The target was a GUN4 domain-containing protein from Nostocales, possibly just one domain of it: MEQLIWGITGKPPERKPKPPPVIQADDLSSEKGVNYTRLRDLLAAGEWKEADEETLAVMLKASGSKEGNNFTQSISIFPCTDLRTIDQLWVKYSDGRFGFSVQKKIYLSVGGKADGEYYKEVWEKFGERVGWRVKENWISDSDIAFNTSAHEGHLPCAYRFVESFFGSEEEVLFSRVETCEV

The starting design was a minibinder of 63 residues: NEKKLKKAQRQKRFAEIFLAIQEEGGLTDPNQMKNYRKGQKKLKKIKRKERRYKRLVRRERRQ

Predicted starting complex, target first:
Amino acid sequence: MEQLIWGITGKPPERKPKPPPVIQADDLSSEKGVNYTRLRDLLAAGEWKEADEETLAVMLKASGSKEGNNFTQSISIFPCTDLRTIDQLWVKYSDGRFGFSVQKKIYLSVGGKADGEYYKEVWEKFGERVGWRVKENWISDSDIAFNTSAHEGHLPCAYRFVESFFGSEEEVLFSRVETCEV
Amino acid sequence: NEKKLKKAQRQKRFAEIFLAIQEEGGLTDPNQMKNYRKGQKKLKKIKRKERRYKRLVRRERRQ
Repeated sequence: MEQLIWGITGKPPERKPKPPPVIQADDLSSEKGVNYTRLRDLLAAGEWKEADEETLAVMLKASGSKEGNNFTQSISIFPCTDLRTIDQLWVKYSDGRFGFSVQKKIYLSVGGKADGEYYKEVWEKFGERVGWRVKENWISDSDIAFNTSAHEGHLPCAYRFVESFFGSEEEVLFSRVETCEV
Repeated sequence: NEKKLKKAQRQKRFAEIFLAIQEEGGLTDPNQMKNYRKGQKKLKKIKRKERRYKRLVRRERRQ
């Protein structure tokens, strides 16, 4: 008898098969109770325009906009967990082409500093590299390319909308991305 | 002018997203309501720009 005597032989029995792991084990953690399921699903489906809009919505939620917080002022203290969750989803489903961390890397590569300060010439070079600036002109929203043929770092871009001033806290996000080690 | 029109239309969409998020919060906090009113003002300005650029684009197409 005996290969069925697990406890007697001293060999630990395999207790039981674990459920198969989920193939897509996305980390959807939030410090603020924000639900990232819709963002993940949109990115996985390649719905880039809707994912860009959802990114603005979840950033507003995570910044405390429903509780009256000023979105622009909240970027410098944006919850690191939520920022990482958003970026990891963008990076994963775009095969490394899109995401805040990709944008920050490009910004640094053209001479940017993740110090929250605005440098016009650096910002213009960054805009050229991510495809937001063409032939010395900032593109219109109609020229945003919602596909993986776009420039590296082209998306997300909706977060640039700010309630106080359009574009007013332009480099603070990259400073936060650096601080959060995203 | 077509690029300016499309820019205004996307900004309109972003303002609409912002306002919808504030409405989900129930508009019960005074600072939230303040931000909501600011967003409404911004949306009105964007809609005015959109109408202006729609008119200018139509004129360019007739030329």

Let's begin with where they met. The binder's first helix laid F14, I17, F18 and I21 across a hydrophobic surface that included the target's L56, A57, L60, A158 and F161. Around it ran a charged rim: the binder's R10 and R13 paired with the target's D52 and E53, and its E24 with the target's K61 and K66. The second helix hydrogen bonded to the target's backbone at K66 and G68.

All structures here, and all verdicts on whether binding rose, fell or held steady, came from computation rather than measurement. Each variant was built on, and compared with, the best design so far, which we'll call the template.

## Variant 1: position 10

The first mutation was R to Y at position 10, where the arginine formed a salt bridge with the target's D52 and rested against D141 and F146. The variant was expected to be a comparable binder, so the template stayed. Tyrosine gave up the salt bridge but still lay against the target's D141 and F146, and added K49. Packing by the ring may have offset the lost charge pair.

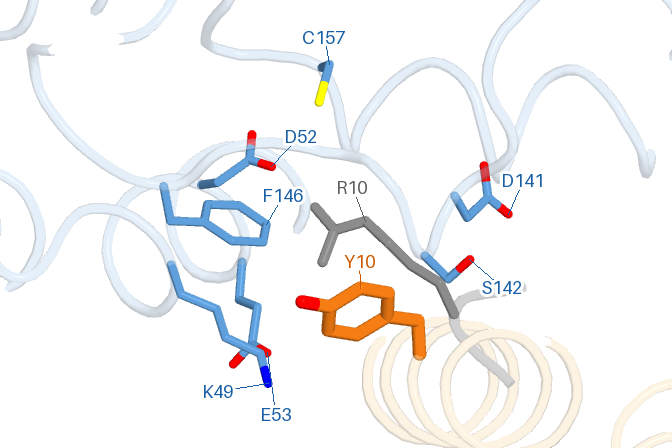
R to Y at position 10, with the old side chain in gray, the new one in orange, and target residues including K49, D52, D141 and F146 in blue. In every panel, a dashed line is a polar contact in that particular model; the discussion ignores those that don't recur across predictions.

## Variant 2: positions 21 and 22

Next came I to R at position 21 with Q to Y at position 22. The isoleucine sat against the target's A57, L60, K61 and K66, and the glutamine hydrogen bonded to S65. A far weaker binder was expected. It could not be placed reliably on the target, leaving its contacts unknown. Arginine plausibly suited neither the hydrophobic surface nor the nearby lysines, but the tyrosine may have contributed too.

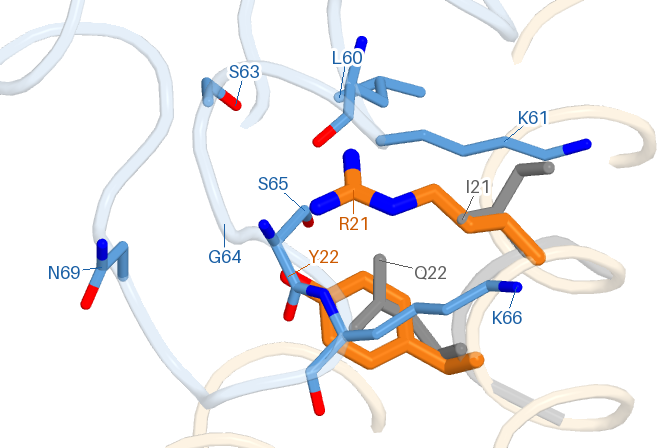
I to R at position 21 and Q to Y at position 22, overlaid on the template's pose near the target's L60, K61, S65 and K66.

## Variant 3: position 3

Near the start of the first helix, K to R at position 3 replaced a lysine that only grazed the target's S142 and D143. Binding was expected to stay about the same, and the mutation was not kept. R3 formed a salt bridge with the target's D143 and a backbone hydrogen bond to S142. At the edge of an interface, competition from water may leave such bonds worth little.

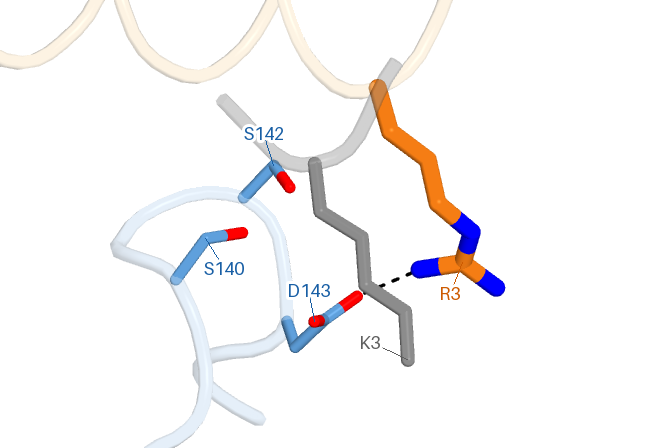
K to R at position 3, beside the target's S140, S142 and D143.

## Variant 4: position 18

Now consider F to L at position 18, where the ring leaned on the target's L60. This variant was expected to be a much weaker binder. No dependable bound arrangement emerged, so we can only infer why: leucine, though hydrophobic, probably lacked the reach and broad face of the ring.

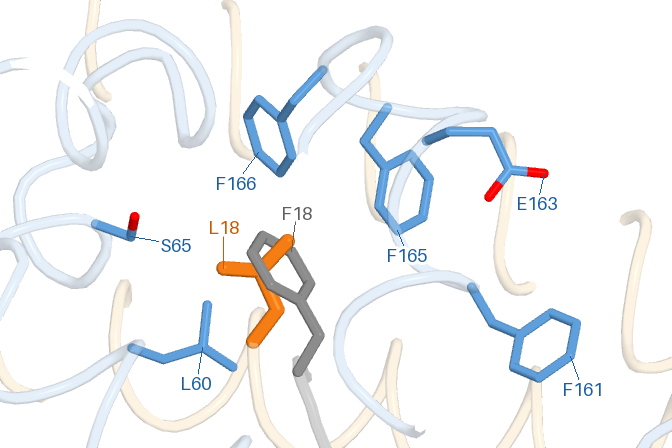
F to L at position 18, with the target's L60, F161, F165 and F166.

## Variant 5: positions 15 and 18

Here A to G at position 15 accompanied F to L at position 18. The alanine brushed the target's F161, while the phenylalanine rested on L60. The expectation was again a far weaker binder, with no trustworthy placement. The leucine alone had already been very costly, so although glycine tends to loosen helices, its share could not be judged.

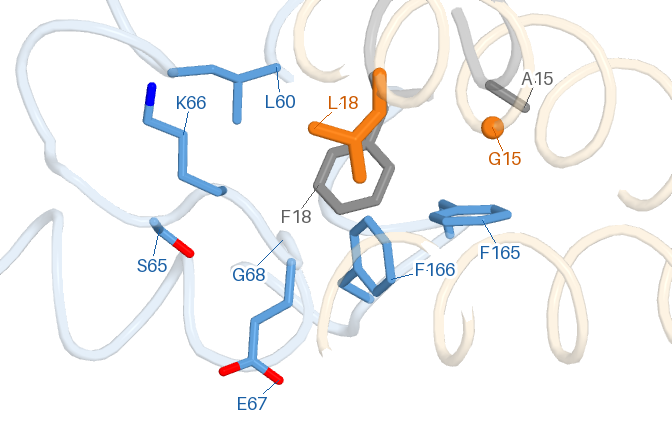
A to G at position 15 and F to L at position 18, with the target's L60, S65, F165 and F166.

## Variant 6: position 42

Over on the second helix, K to L at position 42 changed a lysine that had no lasting contact with the target. The result was expected to be a stronger binder, and it became the template. L42 settled against the target's F161 and F165. The binder's K38 also reached F165, and its K3 gained a backbone hydrogen bond to the target's S142. Leucine likely covered these aromatic rings better than a charged side chain could, extending the hydrophobic interface.

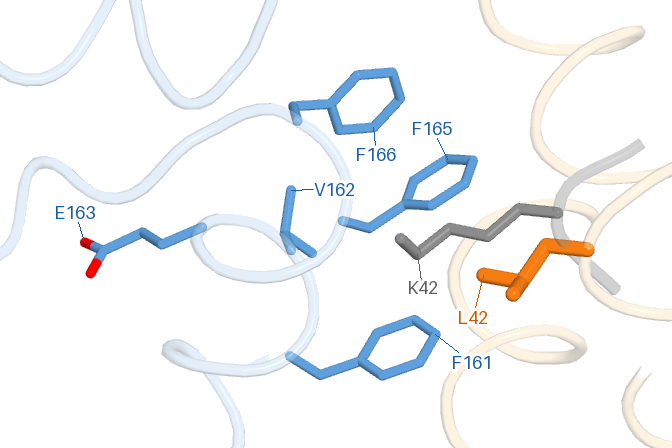
K to L at position 42, near the target's F161, F165 and F166.

## Variant 7: position 25

Back on the first helix, G to R at position 25 replaced a glycine in faint contact with the target's K66. This one was expected to be a weaker binder. The arginine hydrogen bonded to the target's backbone at L60, K61 and S63 and lay against S65. However, the binder's I17 lost the target's L56, and its Q22 lost the hydrogen bond to S65. Making room for arginine may have nudged the helix away from more useful contacts.

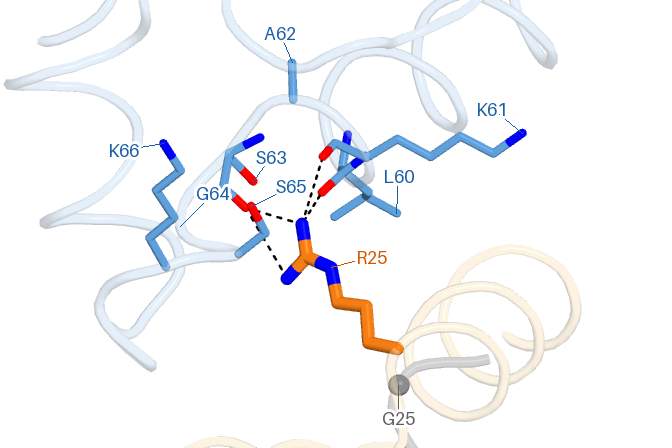
G to R at position 25, alongside the target's L60, K61, S63, S65 and K66.

## Variant 8: position 7

With K to D at position 7, the charge was reversed on a residue that skimmed the target's S140, D141 and S142. A stronger binder was expected, and this variant took over as the template. Aspartate hydrogen bonded to the target's S140 and S142, including the backbone of S142, while the binder's K3 lost its bond there. A short carboxylate accepts hydrogen bonds well from serine hydroxyls and backbone amides, which probably explained the gain.

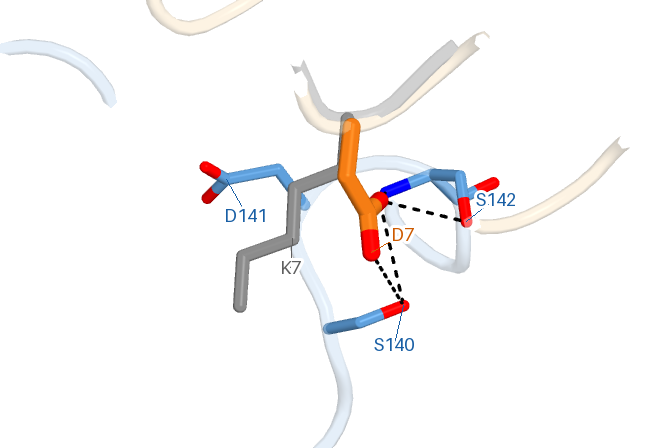
K to D at position 7, facing the target's S140, D141 and S142.

## Variant 9: position 22

Then came Q to K at position 22, where the glutamine by now made only glancing contact with the target's S65. The variant was expected to be a weaker binder. Lysine touched S65 just as lightly, so the local contacts explained little. Elsewhere, the binder's K38 picked up the target's F166, but its F18 lost the target's F165 and its E24 lost the salt bridge to K66. The cost may therefore have been indirect.

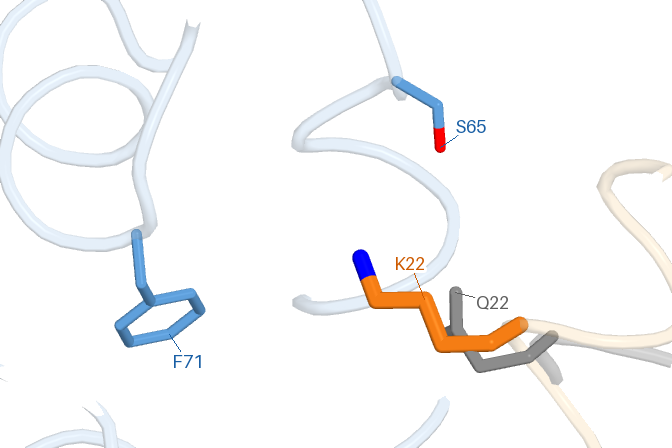
Q to K at position 22, with the target's S65 and F71.

## Variant 10: position 24

E to Q at position 24 altered a glutamate that lay against the target's K66 and formed a salt bridge with it. Here the expected result was a weaker binder. Glutamine let go of that lysine and merely brushed the target's K61. Since the two side chains are nearly the same size, the negative charge was probably what mattered.

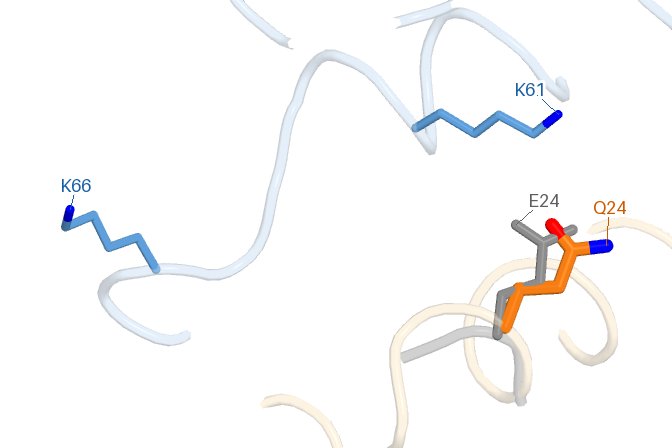
E to Q at position 24, beside the target's K61 and K66.

## Variant 11: positions 10 and 42

This variant combined R to G at position 10 with L to N at position 42. The arginine engaged the target's D52, D141 and F146, and the leucine covered F161 and F165. Together they were expected to give a much weaker binder. Glycine held no stable contact, and asparagine kept only F165. The binder's N35 and K38 also came away from the target's F166 and F165, respectively. Both stripping a side chain and setting a polar amide on aromatic rings could have hurt, and we can't separate the two.

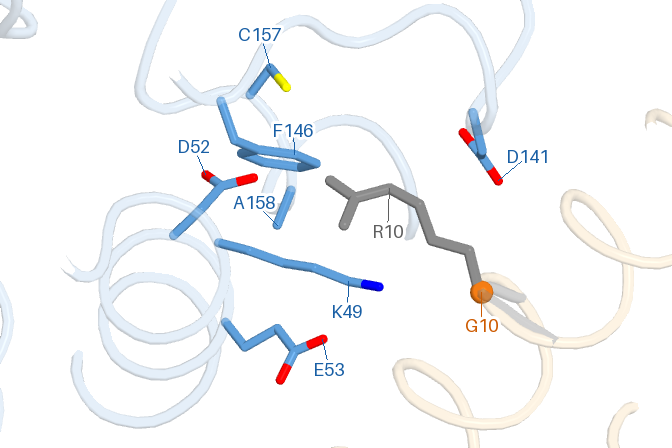
R to G at position 10, with the target's D52, D141 and F146.

## Variant 12: position 21

What about I to L at position 21? In the template, the isoleucine nestled against the target's L60, K61 and K66. The variant was expected to be a far weaker binder. Leucine touched the very same residues, so the contacts did not explain the drop. Perhaps this spot depended on the exact shape of isoleucine, which branches closer to the backbone.

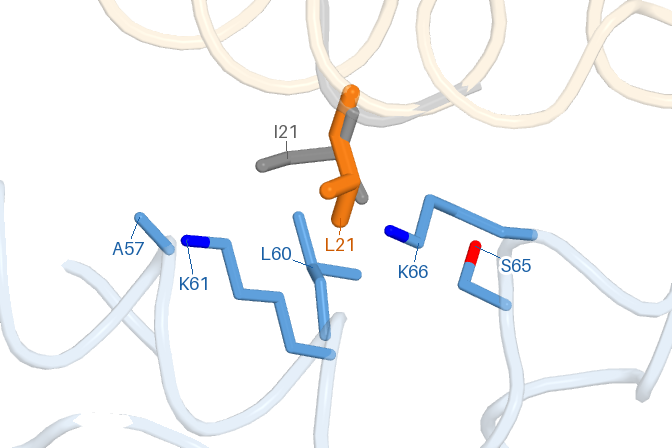
I to L at position 21, among the target's A57, L60, K61 and K66.

## Variant 13: positions 24 and 39

E to A at position 24 arrived with G to A at position 39, on the second helix. The glutamate paired with the target's K66, and the glycine lightly touched F165. A much weaker binder was expected. A24 had no persistent contact, and A39 only grazed the target's F165 and F166. The binder's K38 gained F166, but its I17 lost the target's E53 and L56, and its F18 lost F165. The missing salt bridge probably hurt, and the added methyl at position 39 may have shifted the fit, though neither mutation was tried alone.

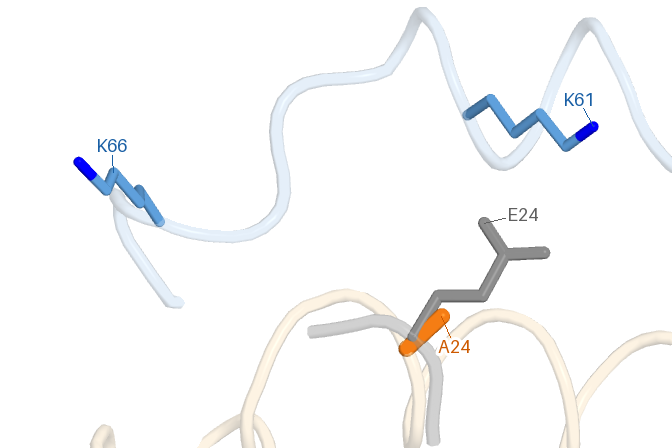
E to A at position 24, near the target's K61 and K66.

## Variant 14: position 7

D to E at position 7 lengthened the side chain that hydrogen bonded to the target's S140 and S142. That was expected to make a weaker binder. Glutamate lost those bonds and sat near the target's D141, another negative charge, although the binder's K3 regained its backbone bond to S142. The serines seemed to call for aspartate's short reach, which neither glutamate nor the original lysine offered.

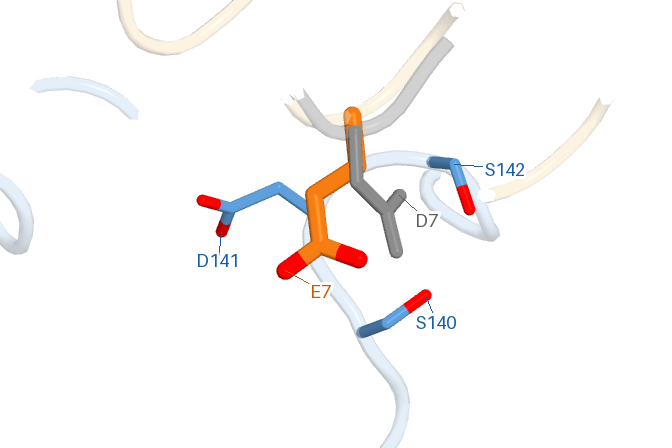
D to E at position 7, next to the target's S140, D141 and S142.

## Variant 15: positions 14 and 38

F to L at position 14 was paired with K to Q at position 38. The phenylalanine sat on the target's L56, A158 and F161, and the lysine on F165. This variant was expected to be a stronger binder, and both mutations entered the template. Each new residue kept its predecessor's partners. The binder's R10 left the target's F146 and gained a salt bridge to D141, while its D7 pressed against D141 despite their like charges. Leucine may have let the helix seat more closely, or shedding a charge beside F165 may have helped; the credit can't be assigned.

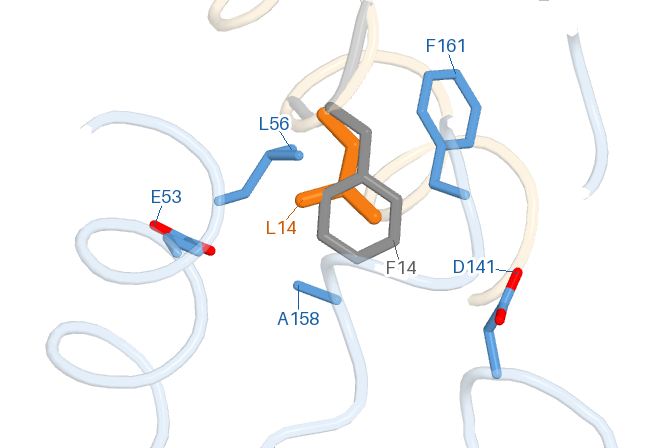
F to L at position 14, with the target's L56, D141, A158 and F161.

## Variant 16: position 14

L to V at position 14 shortened the residue lying on the target's L56, A158 and F161. The variant was expected to be a far weaker binder. Valine reached only F161. The binder's D7 and R10 lost their newly gained contacts with the target's D141, although its F18 picked up V162. Valine was probably too short to span a surface that both leucine and phenylalanine covered, and it is also less comfortable than leucine in a helix.

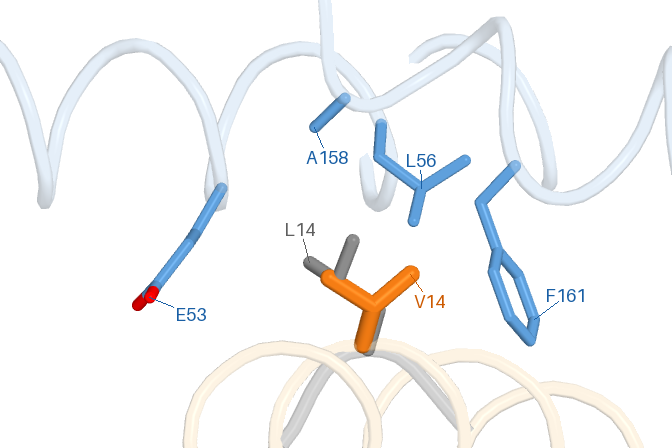
L to V at position 14, with the target's E53, L56, A158 and F161.

## The final design and its lessons

The best design overall was variant 15: NEKKLKDAQRQKRLAEIFLAIQEEGGLTDPNQMKNYRQGQKLLKKIKRKERRYKRLVRRERRQ

It carried K to D at position 7, F to L at position 14, K to Q at position 38 and K to L at position 42. It was expected to be a far stronger binder than the starting design, and its interface was modelled with confidence.

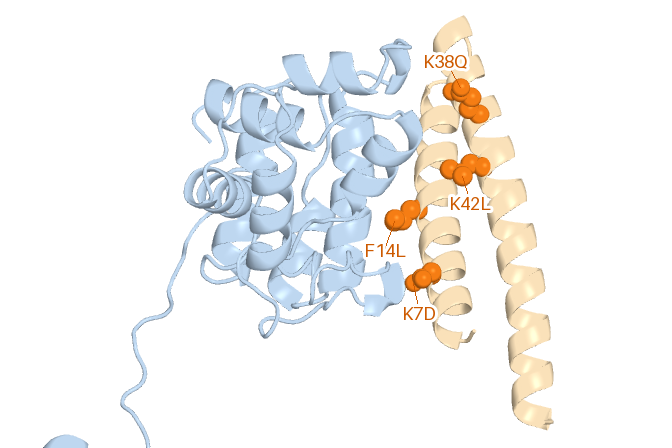
The final complex, with the target in pale blue, the binder in pale orange and the side chains that differ from the start as orange spheres.

So what did this target want? The predictions favored a hydrophobic stripe along the binder's first helix, covering the target's L56, A57, L60 and F161. That meant leucine or phenylalanine at position 14, phenylalanine at 18 and isoleucine at 21, alongside I17, which was never varied. On the second helix, they favored leucine at 42, against the target's F161 and F165.

Around that core, they favored aspartate at binder position 7 for the target's serines, and glutamate at 24 near its lysines, although that salt bridge was not among the final model's contacts. Arginines at 10 and 13 met the target's acidic rim, with tyrosine tolerated at 10.

The predictions argued against arginine at binder position 25, lysine at 22 and removing the charge at 24. They also warned against trusting a swap just because it looked conservative: glutamate at 7 was expected to weaken binding, and valine at 14 or leucine at 18 or 21 to weaken it greatly.